The target was a bacterial polymerase beta nucleotidyltransferase domain-containing protein.

Target sequence: MKFDKAVLFGSYVAGRPEEYSDIDIGLFMDRLDDNVDYLKLMSSLYHVAMEIDVLIEPHLFIREEDKSGFGEEIEKKGVVIEENR

Starting nanobody, numbered sequentially: QVQLVESGGGSVQAGGSLRLSCAASGSTFRGRPMGWFRQAPGKEREGVAALNLARGSTYYADSVKGRFTVSLDNAKNTVYLQMNSLKPEDTALYYCAAINPGSYYSLNERFAAYWGQGTQVTVSA

Computed backbone of the complex, before any changes:
């Protein structure tokens, strides 16, 4: 797996999950290789998430592209569910 | 590095239409979320429309729903904003933005990674 961290965030982190709330999973990496087709990668992630639970929404956070700091905020505030080296 | 160049702005009378274009150049991934923002004189910049092709979703500010349409020509790496039924309140400097890949659900500018220089739209009564 290219991702070094997986984080749960969104309504599940903020407290009271609603019945129809998405389960937001943040997947982190430092950079996306130039030869990777972003659309194909995201299509694969959506497919895998749907097979696990249709409420799961995967989010790809690329730290080198995180100019706004939103990814950094999610990484700090979310619940770590998997971390690799 | 991503460069974004807006075009298509101008002056139009209320009720008219304009189509804005935003050409992206440099290193960018296909299907990266893209958005349009605007800043009217004396106001803070606000999100107008966003497109996330990978998710298959579009988002619009309430003030433009039904009048504006965002679209992408992926082959040309160009995002468009079709603006119909224009009102004087739509007068603003319009910016194209490339949005952080993980930020699909907000028209908040905090999620923008790269910005264009803007194109002026002026709507006279």
């Amino acid at each position: 797996m290219k991702f070094d961290k997986a984080v749960l965030f969104g309504s599940y982190v903020a407290g009271r999950p609603e019945e129809y709330s998405d389960i937001d999973i943040g997947l982190f990496m430092d950079r996306l290789d130039d030869n990777v087709d972003y659309l194909k990668l995201m299509s694969s992630l959506y497919h895998v998430a749907m097979e696990i639970d249709v409420l799961i929404e995967p989010h790809l956070f690329i730290r080198e592209e995180d100019k706004s700091g939103f990814g950094e905020e999610i990484e700090k505030k979310g619940v770590v569910i998997e971390e690799n080296r | 590095q991503v460069q974004l160049v807006e075009s298509g702005g101008g002056s139009v009378q209320a009720g008219g239409s304009l189509r804005l274009s935003c050409a992206a150049s440099g290193s960018t991934f296909r299907g990266r979320p893209m958005g349009w923002f605007r800043q009217a004189p004396g106001k803070e910049r606000e999100g107008v429309a966003a497109l996330n092709l990978a998710r298959g979703s579009t988002y619009y500010a309430d003030s433009v729903k039904g009048r504006f349409t965002v679209s992408l020509d992926n082959a040309k790496n160009t995002v468009y904003l079709q603006m119909n039924s224009l009102k004087p309140e739509d007068t603003a400097l319009y910016y194209c933005a490339a949005i952080n890949p993980g930020s699909y659900y907000s028209l908040n500018e905090r999620f923008a990674a790269y910005w264009g220089q803007g194109t002026q739209v002026t709507v006279s009564a």

All structures and binding changes described here were predicted computationally, and none was measured.

Step 1 introduced A54G, R55A and N100H into the nanobody. In CDR2, Ala54 had rested on target Met42, and Arg55 had lain against target Tyr46 while pairing with Glu57; in CDR3, Asn100 had grazed target Glu65. The mutations appeared detrimental to predicted binding and were dropped. No reliable pose emerged, possibly because shortening both CDR2 side chains removed packing surface.

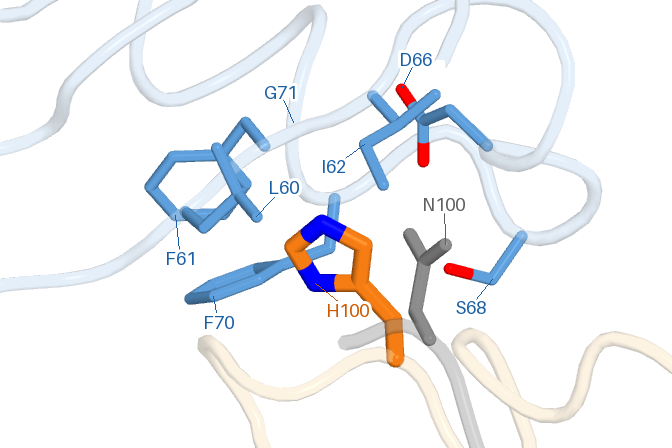
N100H laid onto the earlier pose near target Phe61 and Phe70, with the old side chain gray, the new one orange and target residues blue. Here and below, any dashes link polar atoms that lie close in one sampled model; the text goes by what most predictions agree on, which may be fewer bonds.

Step 2 combined R30W, A54E and R110Y. Binder Arg30 had skimmed target Asp37 to Leu39, Ala54 had met target Met42, and Arg110 had engaged target Ser68, Phe70 and Glu73. The variant was predicted to bind less well than the starting design and was discarded. Its placement was uncertain, but tyrosine could not have replaced the salt bridge to Glu73.

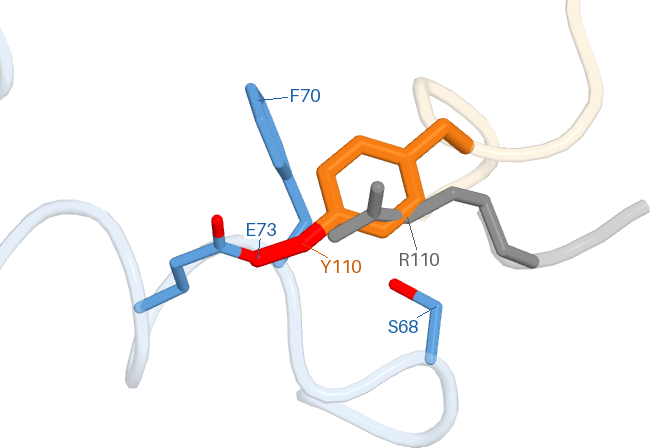
R110Y beside target Ser68, Phe70 and Glu73.

Step 3 made N100V, S106R and A113N in CDR3. Asn100 and Ala113 had brushed target Glu65, the latter also Lys67, while Ser106 had no steady partner. The set strengthened the modelled interaction and became the best design so far. In a shifted pose, Val100 packed against target Phe61, and Asn113 hydrogen-bonded to the target backbone at Glu65, Lys67 and Ser68. A nonpolar group on a ring and an amide on exposed backbone plausibly outweighed the contacts that binder Tyr104 lost.

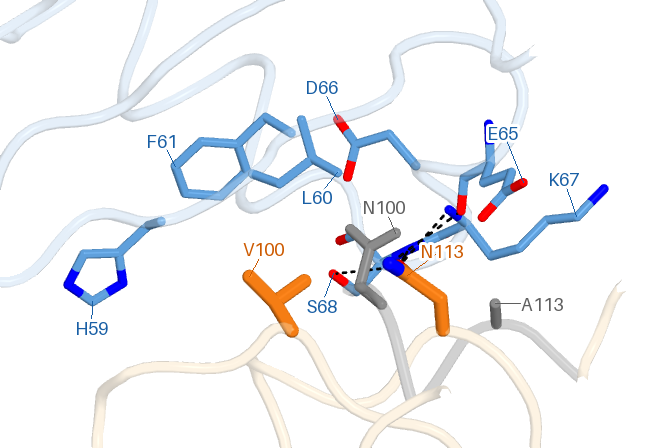
A113N and N100V with target Phe61 and Glu65 to Ser68.

Step 4 tested P33A, R110N and F111V. Binder Pro33 had leaned on target Tyr38, and Arg110 and Phe111 on target Phe70, with the arginine also pairing with Glu73. Predicted binding fell far below that of the best design so far. No dependable complex was found; the smaller side chains may have uncovered Phe70 and left Glu73 unpaired.

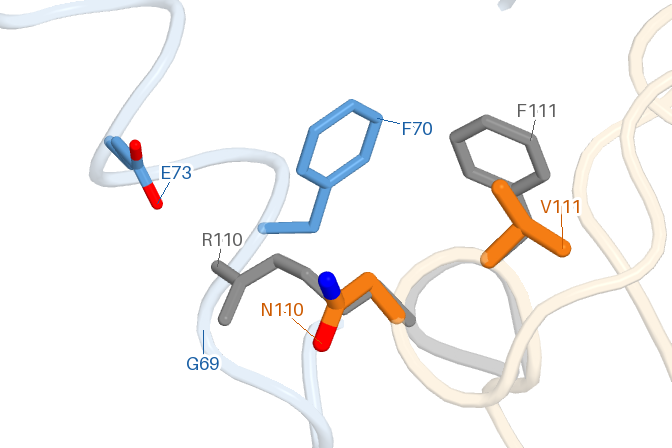
R110N and F111V overlaid on the earlier pose by target Phe70 and Glu73.

Step 5 brought in N52D, F111I and N113L. Binder Asn52 had hydrogen-bonded to target Tyr46, Phe111 had contacted target Phe70, and Asn113 had held the target's Glu65 to Ser68 segment. The variant performed far worse in prediction and could not be placed with confidence. Leucine's inability to form side-chain hydrogen bonds was one possible cause.

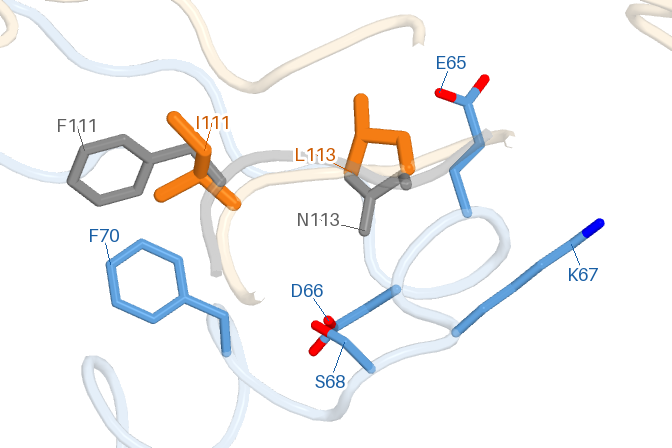
N113L and F111I with target Glu65 to Ser68 and Phe70.

Step 6 comprised T28I, L53Y and A112G. The original residues had touched target Asp34, Leu39 and, faintly, Ser68, respectively. Computed binding went down, and the set was dropped. Tyr53 still met Leu39, but Ile28 only grazed target Glu65. Binder Ala54 left target Met42 and Tyr46, and Asn113 lost its bond to the Glu65 backbone, suggesting a loosening spread across the interface.

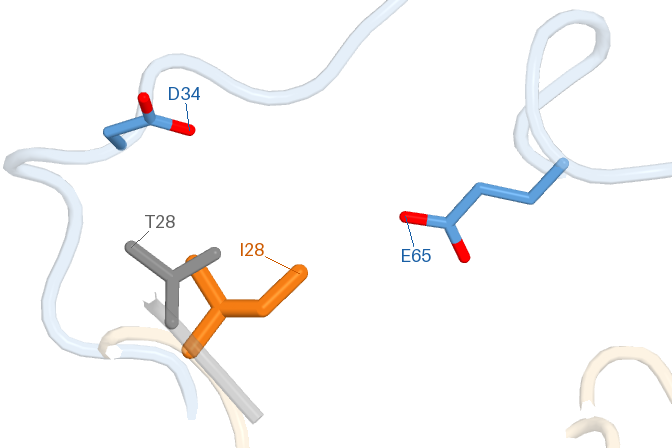
T28I with target Asp34 and Glu65.

Step 7 applied S27Y, G102F and Y104N. All had made only glancing contacts: Ser27 with target Asp34, Gly102 with target Tyr46, Glu57 and His59, and Tyr104 with Glu57. The mutations appeared inconsequential for predicted binding, so the step 3 design stayed. None of the new residues found a steady partner, and these positions probably contributed little at this stage.

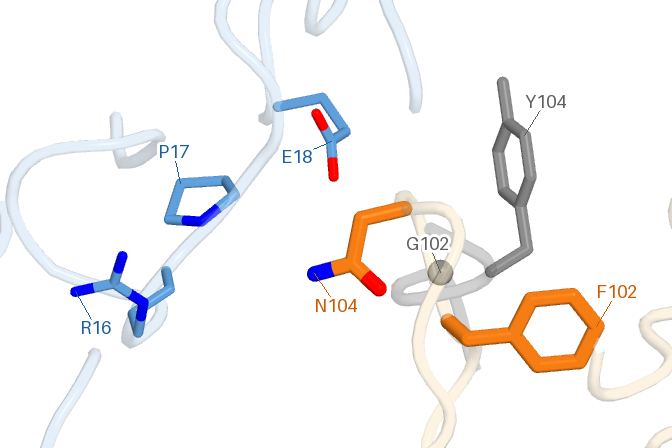
G102F and Y104N near target Arg16 to Glu18, with the old binder laid onto the new pose.

Step 8 introduced P33F, Y104M and Y105F. Binder Pro33 had sat against target Tyr38, Tyr104 had brushed target Glu57, and Tyr105 had hydrogen-bonded to target Asp22. The changes were expected to make the binder much less potent. The pose was unresolved, leaving crowding at position 33 and the lost Tyr105 hydroxyl as tentative explanations.

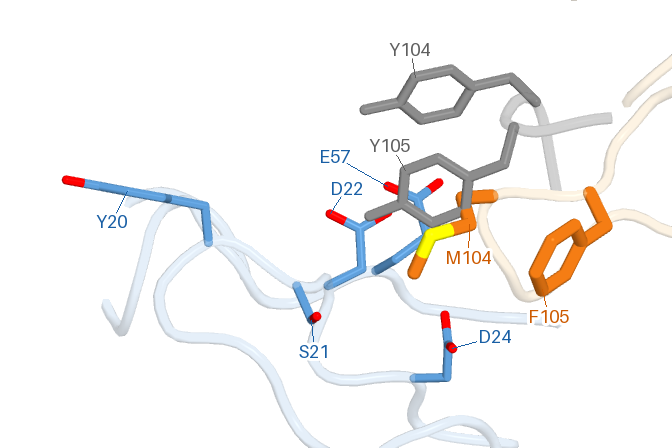
Y105F and Y104M overlaid on the earlier pose near target Asp22, Asp24 and Glu57.

Step 9 combined R32V, L53R and V100I. Binder Arg32 had lain on target Tyr38 and formed a salt bridge with Glu65, while Leu53 and Val100 had covered target Leu39 and Phe61. The set greatly weakened the predicted interaction. No clear pose remained, perhaps because it removed a charge pair and put a charge beside nonpolar Leu39.

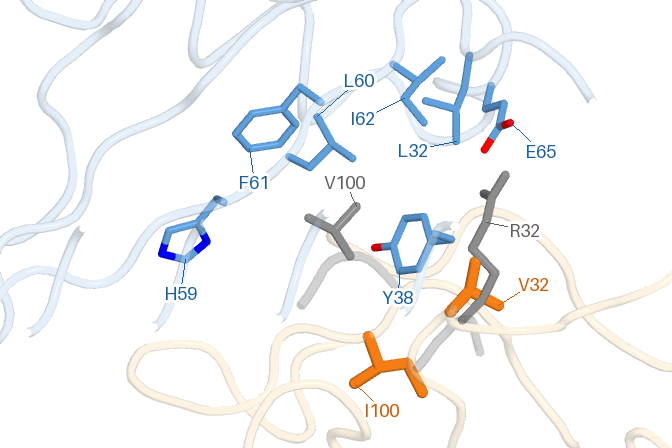
R32V and V100I overlaid on the earlier pose by target Tyr38, Phe61 and Glu65.

Step 10 tested P33V, G102H and Y104R. Binder Pro33 had contacted target Tyr38, while Gly102 and Tyr104 had sat loosely near target Glu57. Modelled binding was far poorer than for the best design so far, and no trustworthy contacts were available to explain it. As in step 8, replacing the rigid proline may have disturbed CDR1.

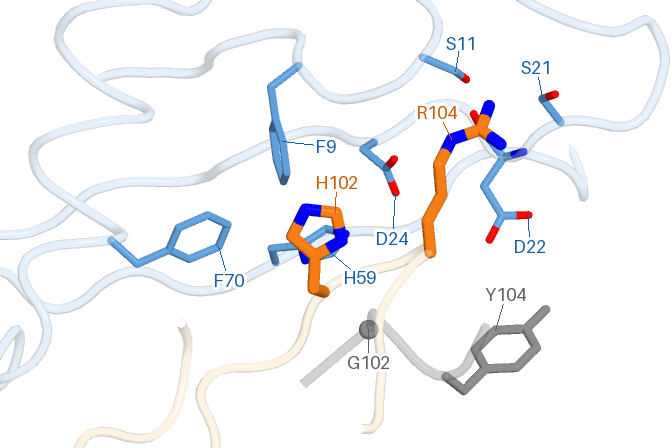
G102H and Y104R overlaid on the earlier pose near target Phe9, Asp24 and His59.

Step 11 made P101F, F111Y and Y114W. The backbone of binder Pro101 had hydrogen-bonded to target His59, Phe111 had met target Phe70, and Tyr114 had rested on target Glu65 and Lys67. The variant performed better in prediction and was carried forward. Tyr111 and Trp114 kept those partners, while Phe101 packed against both His59 and Phe70. This added aromatic contact was a likely contributor, although it was not tested alone.

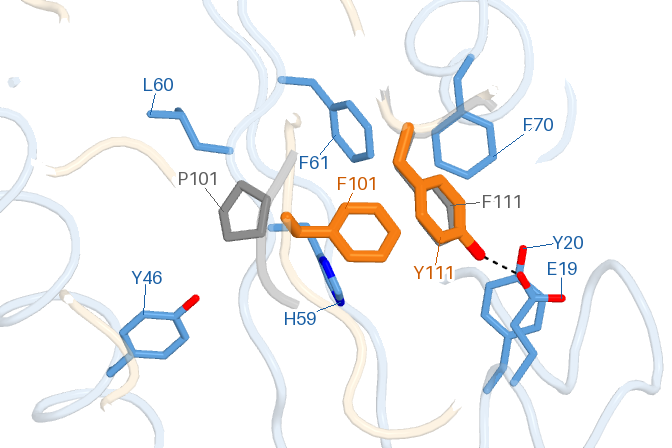
P101F and F111Y with target Tyr20, His59 and Phe70.

Step 12 joined L53W with the reversions R106S and N113A. Binder Leu53 had touched target Leu39, Arg106 had lacked a stable contact, and Asn113 had bonded to target Glu65, Lys67 and Ser68. Predicted binding dropped steeply, with no reliable pose. Loss of the Asn113 amide was again suspect, as was the bulk of tryptophan.

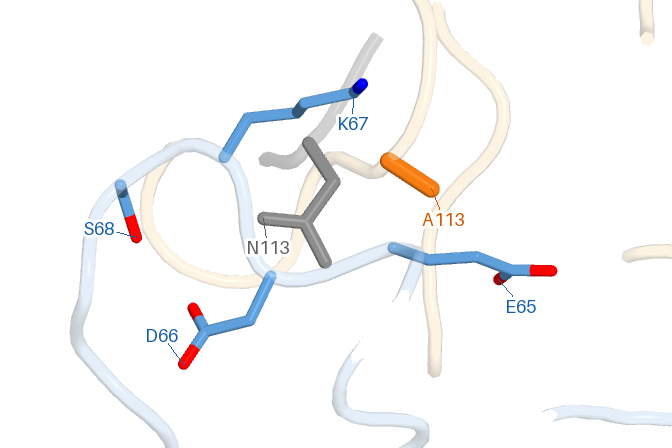
N113A beside target Glu65 to Ser68.

Step 13 applied L53T, R55I and G102Y. Binder Leu53 had packed against target Leu39, Arg55 had engaged target Tyr46 and Glu57, and Gly102 had no steady partner. The mutations appeared highly beneficial to predicted binding and were retained. Ile55 kept the Tyr46 contact without the salt bridge, while Thr53 and Tyr102 only grazed target Leu39 and His59. Elsewhere, binder Thr28 reached target Leu32, Phe101 reached target Tyr20, and Arg30 formed a backbone hydrogen bond with Leu39, although Pro33 left target Tyr38. The gain may therefore have come indirectly, from better seating of the loops.

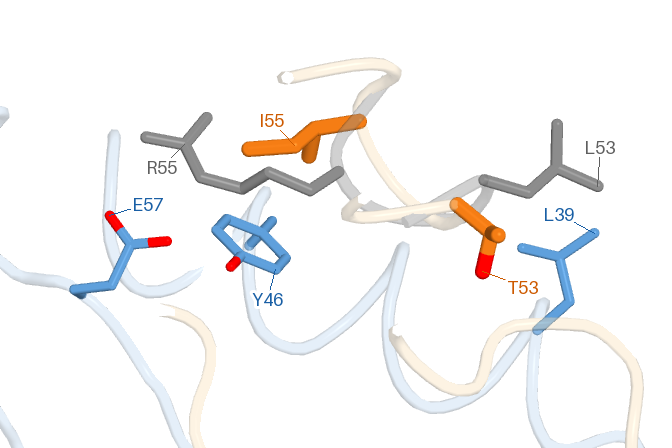
R55I and L53T with target Leu39, Tyr46 and Glu57.

Step 14 comprised R32K, Y102P and R106Q. Binder Arg32 had contacted target Tyr38 and Glu65, Tyr102 had skimmed target His59, and Arg106 had by now paired with target Glu19. The variant was predicted to be far less potent, and its pose was uncertain. Lysine may not have matched arginine's flat guanidinium group, glutamine lacked the charge, and proline may have distorted CDR3.

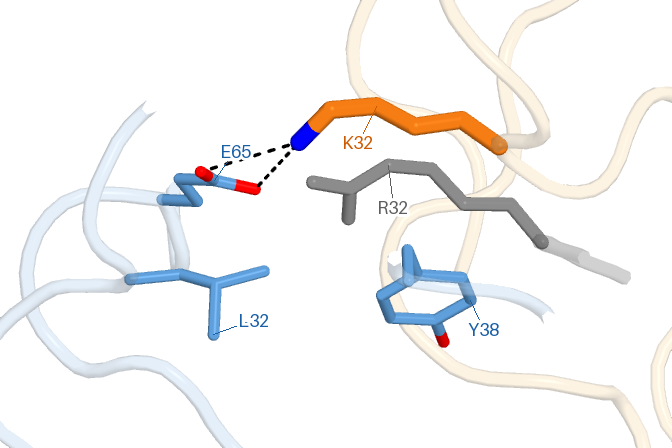
R32K with target Leu32, Tyr38 and Glu65.

Step 15 introduced F101P, R106S and N113Y. Binder Phe101 had nestled among target Phe9, Tyr20, His59 and Phe70, Arg106 had paired with target Glu19, and Asn113 had gripped the target backbone. The set sharply weakened the computed interaction. No convincing complex formed, plausibly because aromatic packing, a salt bridge and hydrogen bonds were given up together.

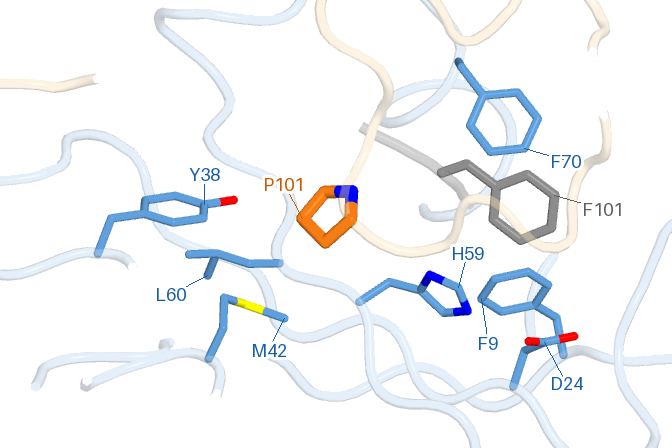
F101P overlaid on the earlier pose among target Phe9, His59 and Phe70.

Step 16 tested T28L, I55E and A112L. Binder Thr28 had lain against target Leu32 and Tyr38, Ile55 against target Tyr46, and Ala112 loosely by target Ser68. Expected binding was far worse than for the best design so far. With no dependable pose, the cause was unclear, but Glu55 may have been repelled by target Glu57.

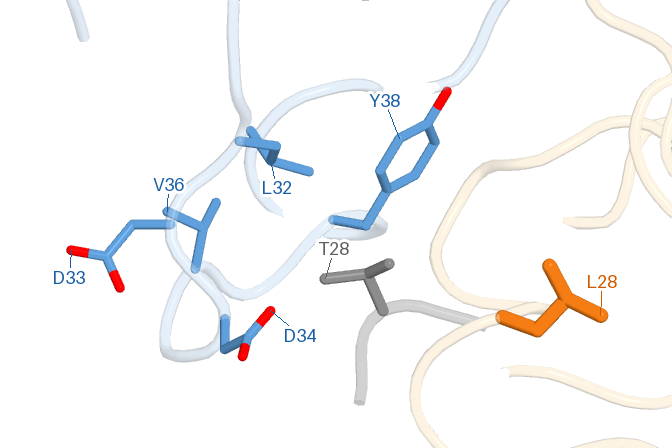
T28L overlaid on the earlier pose near target Leu32, Asp34 and Tyr38.

Step 17 combined I55P, F101N and Y104F. Binder Ile55 had covered target Tyr46, Phe101 had occupied the target's aromatic cluster, and Tyr104 had hydrogen-bonded to target Glu57. The variant performed far worse in prediction. The pose shifted, and the new residues merely brushed Tyr46, His59 and Glu57, respectively. Small, polar asparagine probably suited the cluster poorly, and Phe104 had no hydroxyl to offer.

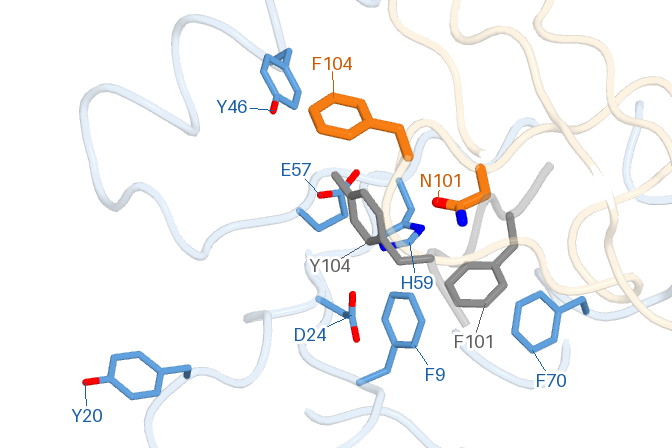
F101N and Y104F with target Phe9, Tyr20, Glu57, His59 and Phe70.

Step 18 made A54G, I55F and N113Y. Binder Ala54 had lightly touched the target helix around Met42, Ile55 had met target Tyr46, and Asn113 had bonded to target Glu65, Lys67 and Ser68. Modelled binding went down steeply, leaving no credible pose. Every set that replaced Asn113 had fared this way, which implicated its amide without isolating it.

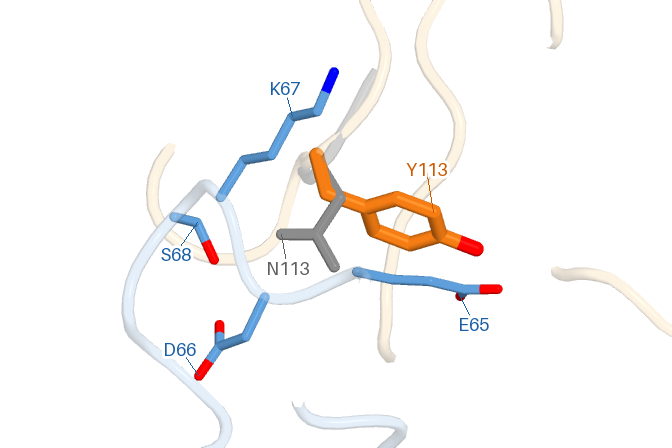
N113Y overlaid on the earlier pose beside target Glu65 to Ser68.

The best design overall came from step 13 and carried L53T, R55I, N100V, P101F, G102Y, S106R, F111Y, A113N and Y114W. It was predicted to bind far better than the starting nanobody, through a confidently modelled interface.

Final sequence: QVQLVESGGGSVQAGGSLRLSCAASGSTFRGRPMGWFRQAPGKEREGVAALNTAIGSTYYADSVKGRFTVSLDNAKNTVYLQMNSLKPEDTALYYCAAIVFYSYYRLNERYANWWGQGTQVTVSA

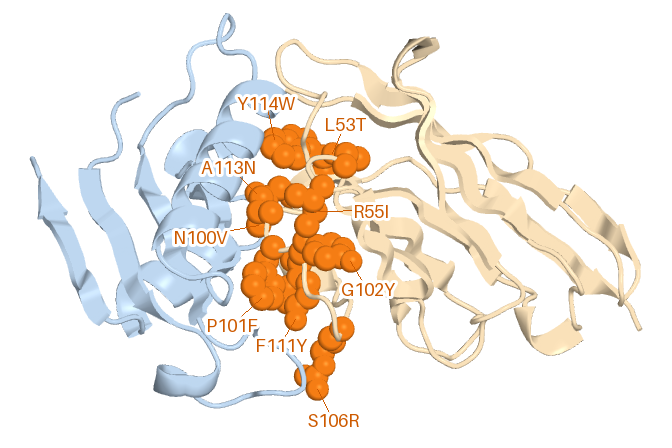
The final complex, with the target pale blue, the binder pale orange and side chains that differ from the start as orange spheres.

The predictions favored a binder whose CDR3 carried most of the interface. This meant a small nonpolar residue at 100 for target Phe61, an aromatic ring at 101 for target Phe9, Tyr20, His59 and Phe70, and further aromatics at 111 and 114 for target Phe70 and Glu65. Asparagine at 113 suited the target backbone from Glu65 to Ser68. Binder arginines at 32, 106 and 110 complemented target Glu65, Glu19 and Glu73, while binder Thr28 and Ile55 supplied compact packing against target Tyr38 and Tyr46.

The predictions disfavored sets that replaced binder Asn113, Pro33 or those salt-bridging arginines, removed the rings at 101 or 111, or put acidic residues in CDR2. Because mutations were always made in groups, each single-position preference remained an inference.